Client: The target is a phage head-tail adapter protein, possibly just one domain of it: MMSREVLTERLLEAEIALHKLLTGRSTVSLSHGDSAGNNRSYQYSQASIEQLRTYIIELKSQLGLSTGRRRPVGVRL

The starting nanobody, numbered sequentially rather than by an antibody scheme, is: QVQLAESGGGLVQAGGSLRLSCAASGRTDSLDAMGWFRQAPGKERDFVAGISLPFDKDYYADSVKGRFTITRDNYKNTLYLQMDSLKPEDTAVYYCKGWWLNDRTGRIEGVWGQGTLVTVSS

This is the structural model for those sequences.
């Protein structure tokens, strides 16, 4: 299991990568750590932007961060 | 290229405050992020705080949230870390890092400063 410090660093890097793809870069590569501490390189492109968005959602979930937007009324009790 | 120089480290009592500075020089317009890491004796270097430069969005490790604040002076190309409510566990060498996406390789690359020692005594 990655530390929360490592997860937070990965989230910063992943959001930079997403920004670069959304602003016109053809590809970006990120290093991902797994729970055993191994690093793997993953390449993202315009065709795989949704895989990068899914990775960002996973990182936020592991950090206990909101993965969706706040609803105006949907979660008021 | 980009060069980073940290300053502001020192000895402080627990509960005290320090402000670290990281002056960036060279091709600073290529940076996509800047941040702070720390390395305590016998431990690996850990992320402390970072800022995404295009979006001006802050990221903090859980261990420092609410106590540390990262800020940037765009005019001076200087990154700051305000450290309040310091604990002995915060004792470490603090390193500034700059990141960018390398346009040729598509990979994120970085550069480190030399480090500044922070010692928090009980």
């Amino acid at each position: 299991m990655m530390s929360r410090e490592v997860l937070t660093e990965r989230l910063l890097e992943a959001e930079i990568a997403l920004h670069k793809l959304l602003t016109g870069r053809s590809t970006v590569s990120l290093s991902h750590g797994d729970s055993a501490g191994n690093n793997r390189s993953y390449q993202y492109s315009q065709a795989s932007i949704e895989q990068l968005r899914t990775y960002i959602i996973e990182l936020k979930s592991q950090l206990g961060l909101s993965t969706g937007r706040r609803r105006p009324v949907g979660v008021r009790l | 290229q980009v060069q980073l120089a940290e300053s502001g480290g020192g000895l402080v009592q627990a509960g005290g405050s320090l402000r670290l500075s990281c002056a960036a020089s060279g091709r600073t317009d290529s940076l996509d992020a800047m941040g702070w890491f720390r390395q305590a004796p016998g431990k690996e270097r850990d992320f402390v705080a970072g800022i995404s430069l295009p979006f001006d969005k802050d990221y903090y490790a859980d261990s420092v949230k609410g106590r540390f604040t990262i800020t940037r002076d765009n005019y001076k190309n200087t990154l700051y870390l305000q450290m309040d409510s310091l604990k002995p566990e915060d004792t470490a060498v603090y390193y500034c890092k700059g990141w960018w996406l390398n346009d040729r390789t598509g990979r994120i690359e970085g550069v480190w400063g030399q480090g500044t020692l922070v010692t928090v005594s009980s």

How does it sit?

Consultant: All structures and outcomes here are computed predictions, which real binding may not follow. The binder's framework, CDR1 and CDR2 lie along a target helix running from about Arg4 to Leu22. CDR3 touches that helix too, and reaches target Arg25 and the strand beyond.

Client: The first trial is G106D. This CDR3 glycine makes a backbone hydrogen bond with target Ser29. Suppose I say the substitution impairs recognition. True?

Consultant: Not true; predicted recognition stays about steady. The aspartate keeps that bond and adds a salt bridge to target Arg25 and a hydrogen bond to Thr27. Such exposed polar contacts may barely repay the water they displace. The starting design remains the incumbent, our best so far.

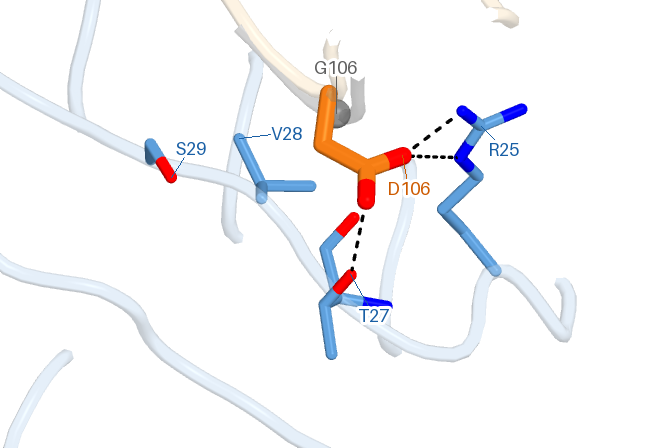
G106D with target Arg25, Thr27, Val28 and Ser29; close-ups show the old side chain gray, the new one orange and target residues blue. In every panel, a dashed line is a polar contact in that particular model; the text goes by what most predictions agree on, which may be fewer bonds.

Client: In CDR2, Pro54 rests against target His19. Is P54G bad news for binding?

Consultant: No, the prediction is good news, and this becomes the incumbent. Glycine hardly grazes His19, but the binder's neighboring Phe55 now also reaches target Glu15, Leu18 and Leu22. Removing the rigid proline probably lets the loop settle against the helix.

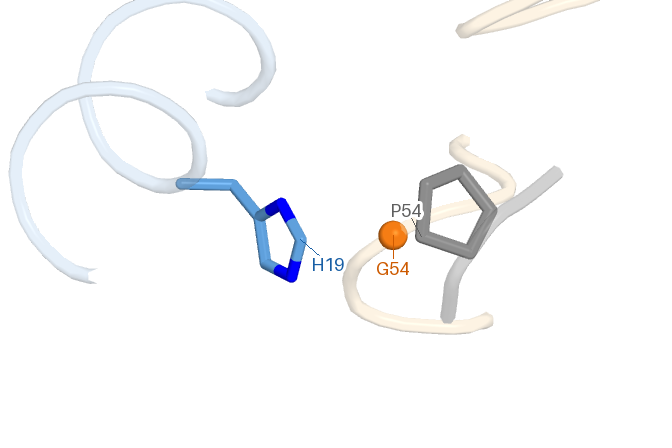
P54G with target His19.

Client: With Gly54 only brushing target His19, is binding worse or better with G54A?

Consultant: Worse, as modelled, so glycine stays. Alanine restores contact with His19, yet like proline it does less well. The loop may need glycine's flexibility or its lack of bulk.

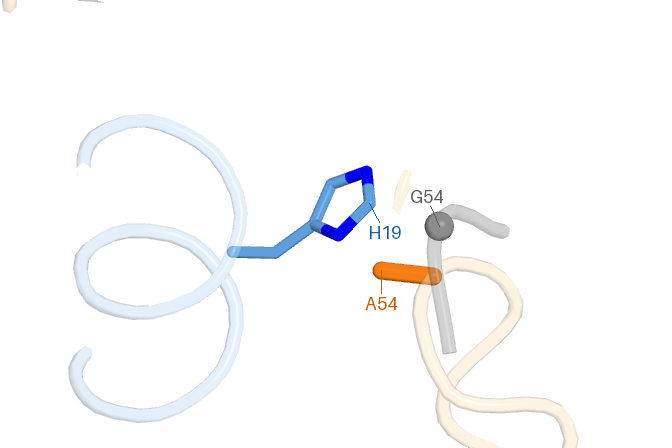
G54A with target His19.

Client: Trp99 in CDR3 lies against target Glu9 and Ile16. Is W99G an upgrade over the incumbent?

Consultant: No, it's a predicted downgrade. Glycine scarcely reaches Ile16, and the binder's Ile108 loses target Leu30. The large ring likely both covers the helix and supports the rest of CDR3.

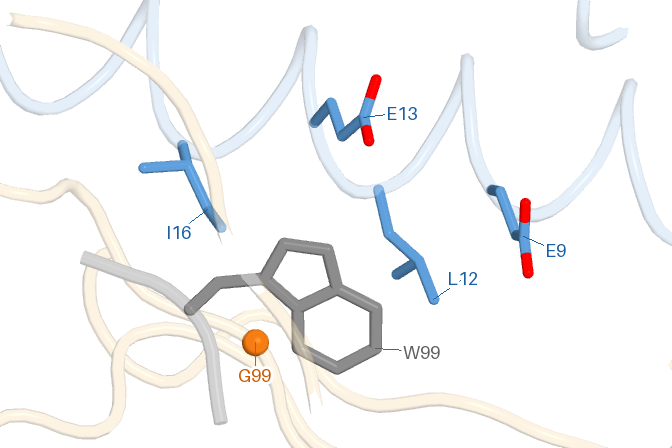
W99G with target Glu9, Leu12, Glu13 and Ile16.

Client: Lys97, at the base of CDR3, forms a salt bridge with target Glu9. Does K97D render the binder less effective?

Consultant: Yes, it is expected to bind less well. Aspartate puts a negative charge beside Glu9, presumably turning attraction into repulsion. The salt bridge between binder Asp62 and target Arg4 also goes.

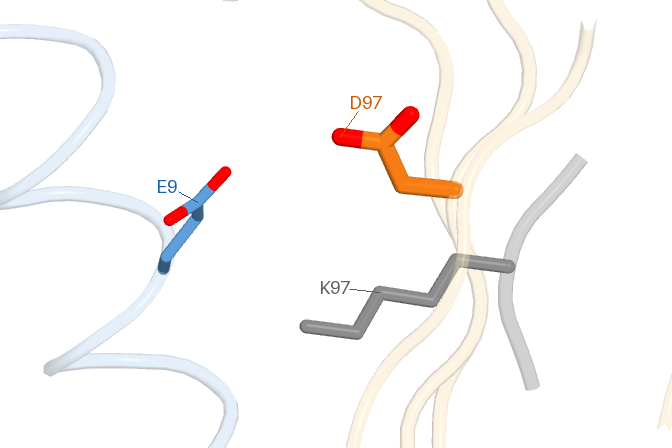
K97D with target Glu9.

Client: Binder Phe55 nestles among target Glu15, Leu18, His19 and Leu22. My claim is that F55Y impairs recognition. True?

Consultant: True, according to the prediction. Tyrosine keeps only His19. Its hydroxyl may be unwelcome beside the leucines, stopping the ring from seating as phenylalanine does.

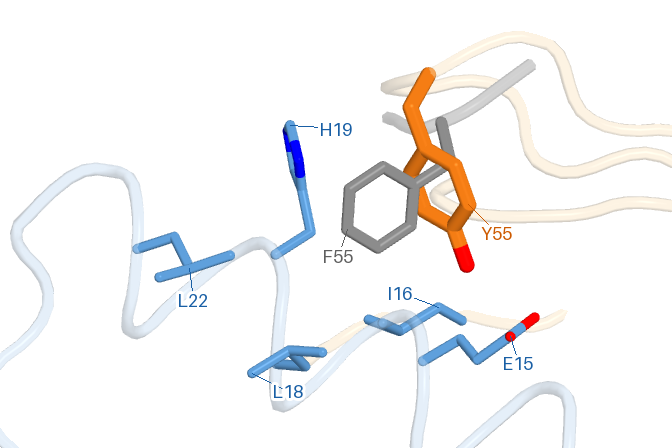
F55Y with target Glu15, Ile16, Leu18, His19 and Leu22.

Client: Ile108 in CDR3 touches target Glu13, Ile16 and Leu30. Might I108L be bad news?

Consultant: No, it's good news for predicted binding, and we carry it forward. Leucine touches the same residues, while binder Phe47 and Tyr59 regain contact with target Glu9 and Glu15, respectively. Branching farther from the backbone may fit better between helix and strand.

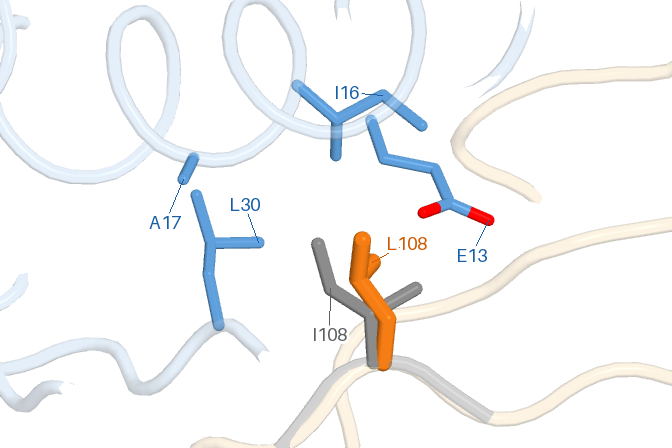
I108L with target Glu13, Ile16, Ala17 and Leu30.

Client: Binder Trp99 now covers target Leu12, Glu13 and Ile16, with a hydrogen bond to Glu13. Is binding worse or better with W99Y?

Consultant: Worse in the model, so tryptophan stays. The binder shifts on the target, and tyrosine meets Glu9 and Leu12, giving up Ile16 and the Glu13 bond. In this design, the smaller ring seems unable to hold the same arrangement.

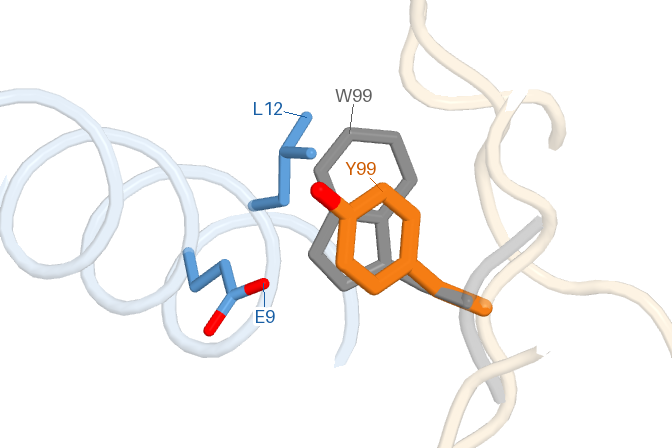
W99Y with target Glu9 and Leu12, the old binder laid onto the new pose.

Client: Binder Leu108 sits against target Glu13, Ile16 and Leu30. Is L108R an upgrade?

Consultant: No, it's a large predicted downgrade. No reliable binding arrangement emerges, so I can't describe new contacts. Despite the nearby glutamate, a long charged side chain probably suits the greasy Ile16 and Leu30 poorly.

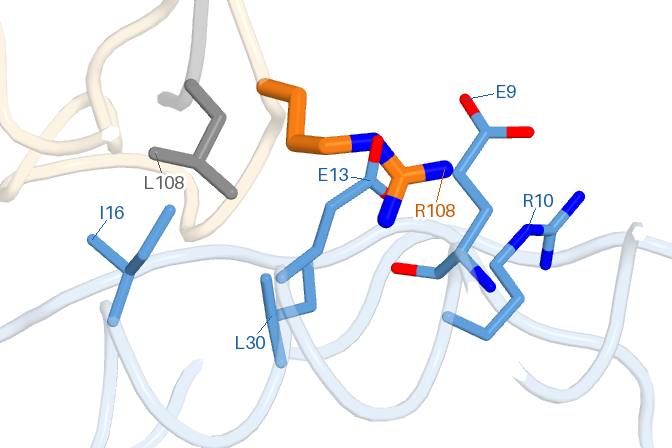
L108R with target Glu9, Arg10, Glu13, Ile16 and Leu30, the variant laid onto the earlier design's pose.

Client: Asp103 in CDR3 has a salt bridge with target Arg25. Does D103Q make the binder less effective?

Consultant: No, it is predicted to be about equally effective, and the incumbent stands. Glutamine makes only glancing contact with Arg25, suggesting that the bridge contributes little.

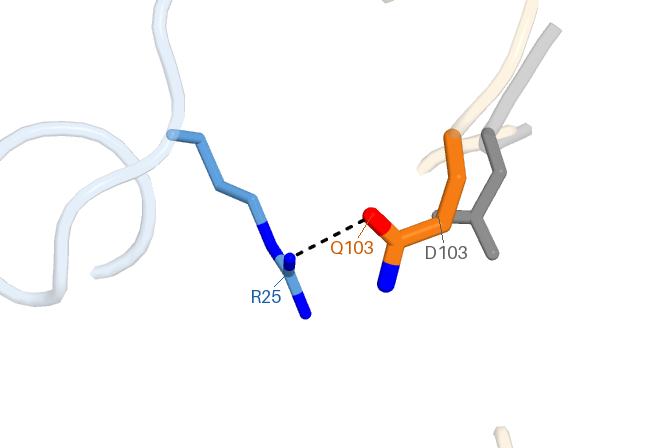
D103Q with target Arg25.

Client: Lys57 in CDR2 pairs with target Glu15 but lies near the like-charged target Lys60. I propose that K57S impairs recognition. True?

Consultant: True; predicted recognition is severely impaired. Serine is short and neutral, and hardly reaches Glu15. That salt bridge apparently matters far more than any repulsion from Lys60.

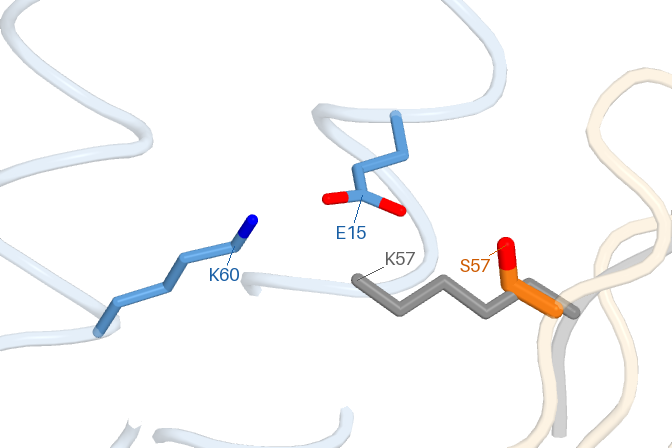
K57S with target Glu15 and Lys60.

Client: Back to binder Phe55, against target Glu15, Leu18, His19 and Leu22. Is F55G bad news?

Consultant: Yes, it's bad news for computed binding. Glycine makes no lasting contact with the target. Together with the tyrosine result, this suggests the patch favors a sizable, wholly nonpolar side chain.

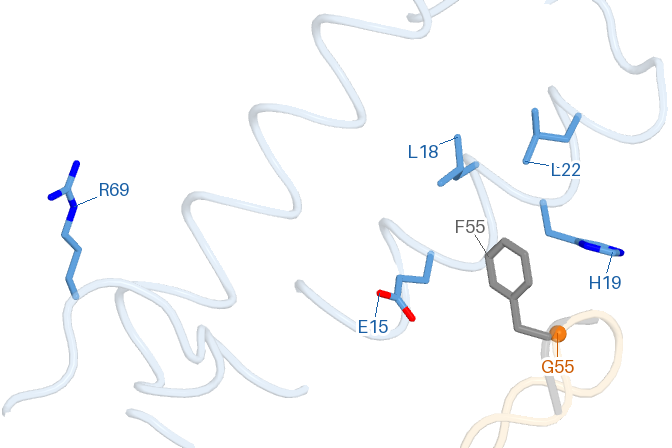
F55G with target Glu15, Leu18, His19, Leu22 and Arg69.

Client: Leu101 in CDR3 leans on target Lys20, Arg25 and Val28. Is binding worse or better with L101I?

Consultant: Better, by prediction, making this the incumbent. Isoleucine keeps those contacts and adds target Ile16, while binder Leu108 gains a backbone hydrogen bond with target Ser29. The snugger fit seems to outweigh losing binder Asp103's salt bridge to Arg25.

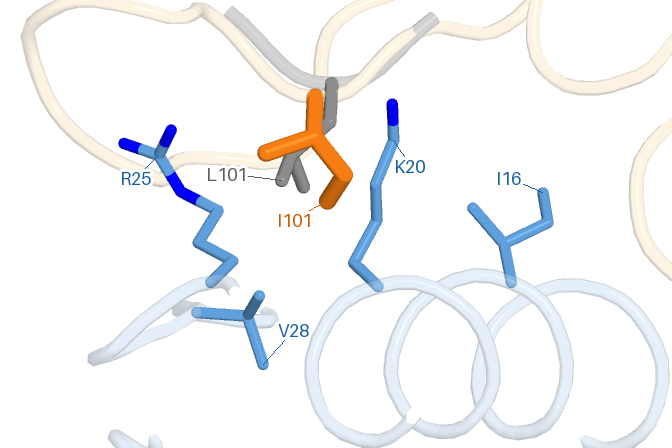
L101I with target Ile16, Lys20, Arg25 and Val28.

Client: In this design, binder Trp99 still covers target Leu12, Glu13 and Ile16 and hydrogen-bonds to Glu13. Is W99Y an upgrade here?

Consultant: No, it's predicted to be a sideways move, and tryptophan is kept. This time tyrosine retains those neighbors and hydrogen-bonds to target Glu9 instead. Only L101I separates this from the earlier trial, so Ile101 may steady the loop enough to tolerate a smaller ring.

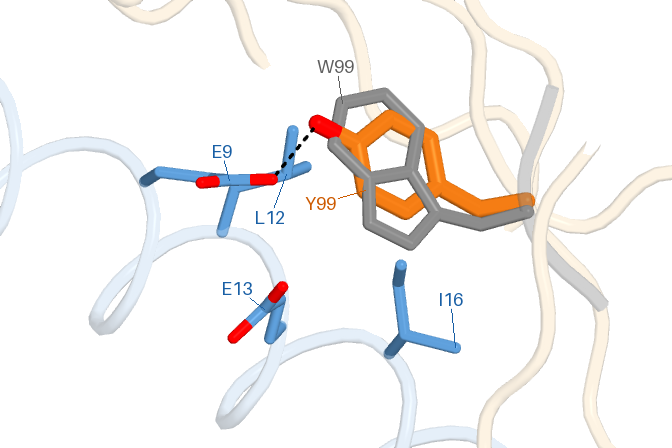
W99Y with target Glu9, Leu12, Glu13 and Ile16.

Client: Binder Lys97 now only skims target Glu9 and Glu13. Does K97N leave the binder less effective?

Consultant: Yes, far less effective in the model. Asparagine has no persistent target contact, binder Trp99 loses target Glu13, and binder Phe55 loses target Leu18. Lysine's faint contacts don't explain so large a drop. Its charge may complement the glutamates from a distance, or it may support the loop.

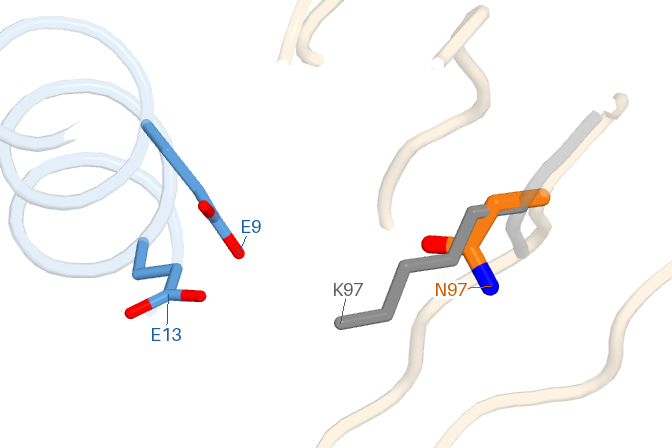
K97N with target Glu9 and Glu13.

Client: Binder Leu108 touches target Glu13, Ile16 and Leu30, and its backbone bonds to Ser29. Say I claim L108I impairs recognition. True?

Consultant: True, recognition is expected to suffer, so leucine stays. Isoleucine loses Ile16 and the Ser29 bond, and binder Trp99 also loses Ile16. Again, branching close to the backbone seems a poorer fit here.

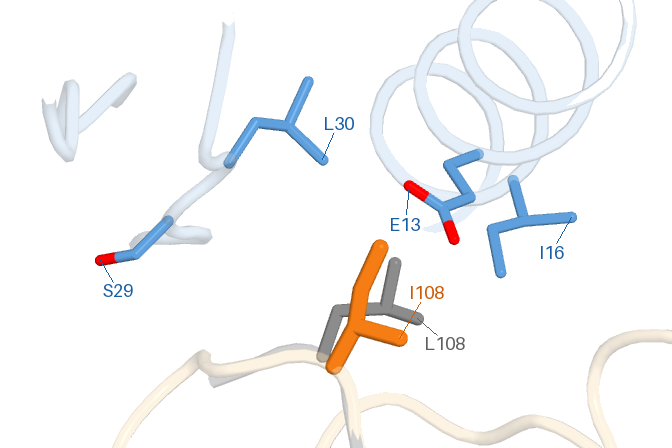
L108I with target Glu13, Ile16, Ser29 and Leu30.

Client: Which design is best overall?

Consultant: The one carrying P54G, L101I and I108L. It is predicted to bind far better than the start, with a confidently modelled interface. Its sequence is: QVQLAESGGGLVQAGGSLRLSCAASGRTDSLDAMGWFRQAPGKERDFVAGISLGFDKDYYADSVKGRFTITRDNYKNTLYLQMDSLKPEDTAVYYCKGWWINDRTGRLEGVWGQGTLVTVSS

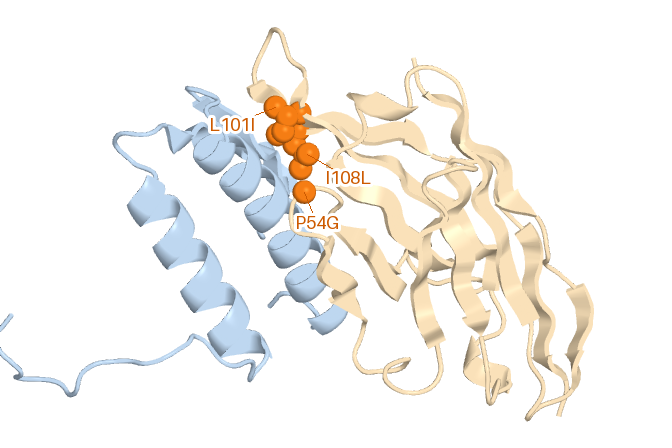
The whole final complex, with the target pale blue, the binder pale orange and side chains that differ from the start as orange spheres.

Client: What does this target want from a binder?

Consultant: The predictions favor well-fitted nonpolar side chains, flanked by positive charges facing the helix's glutamates. In CDR3, that means a large aromatic at 99 over target Leu12 and Ile16, isoleucine at 101 against Ile16 and Val28, and leucine at 108 between Ile16 and Leu30. Tryptophan is the safer choice at 99, since tyrosine matches it only alongside Ile101.

In CDR2, they favor glycine at 54 and phenylalanine at 55, by target Leu18, His19 and Leu22. Keep the binder's Lys57 opposite target Glu15, and its Lys97 near target Glu9 and Glu13. Binder Phe47 and Tyr59 also line the helix, though no trial varies them.

They argue against removing either lysine, putting arginine at 108, adding a side chain at 54, adding a hydroxyl at 55, or stripping the ring from 55 or 99. Salt bridges to target Arg25, whether added or removed, make little predicted difference.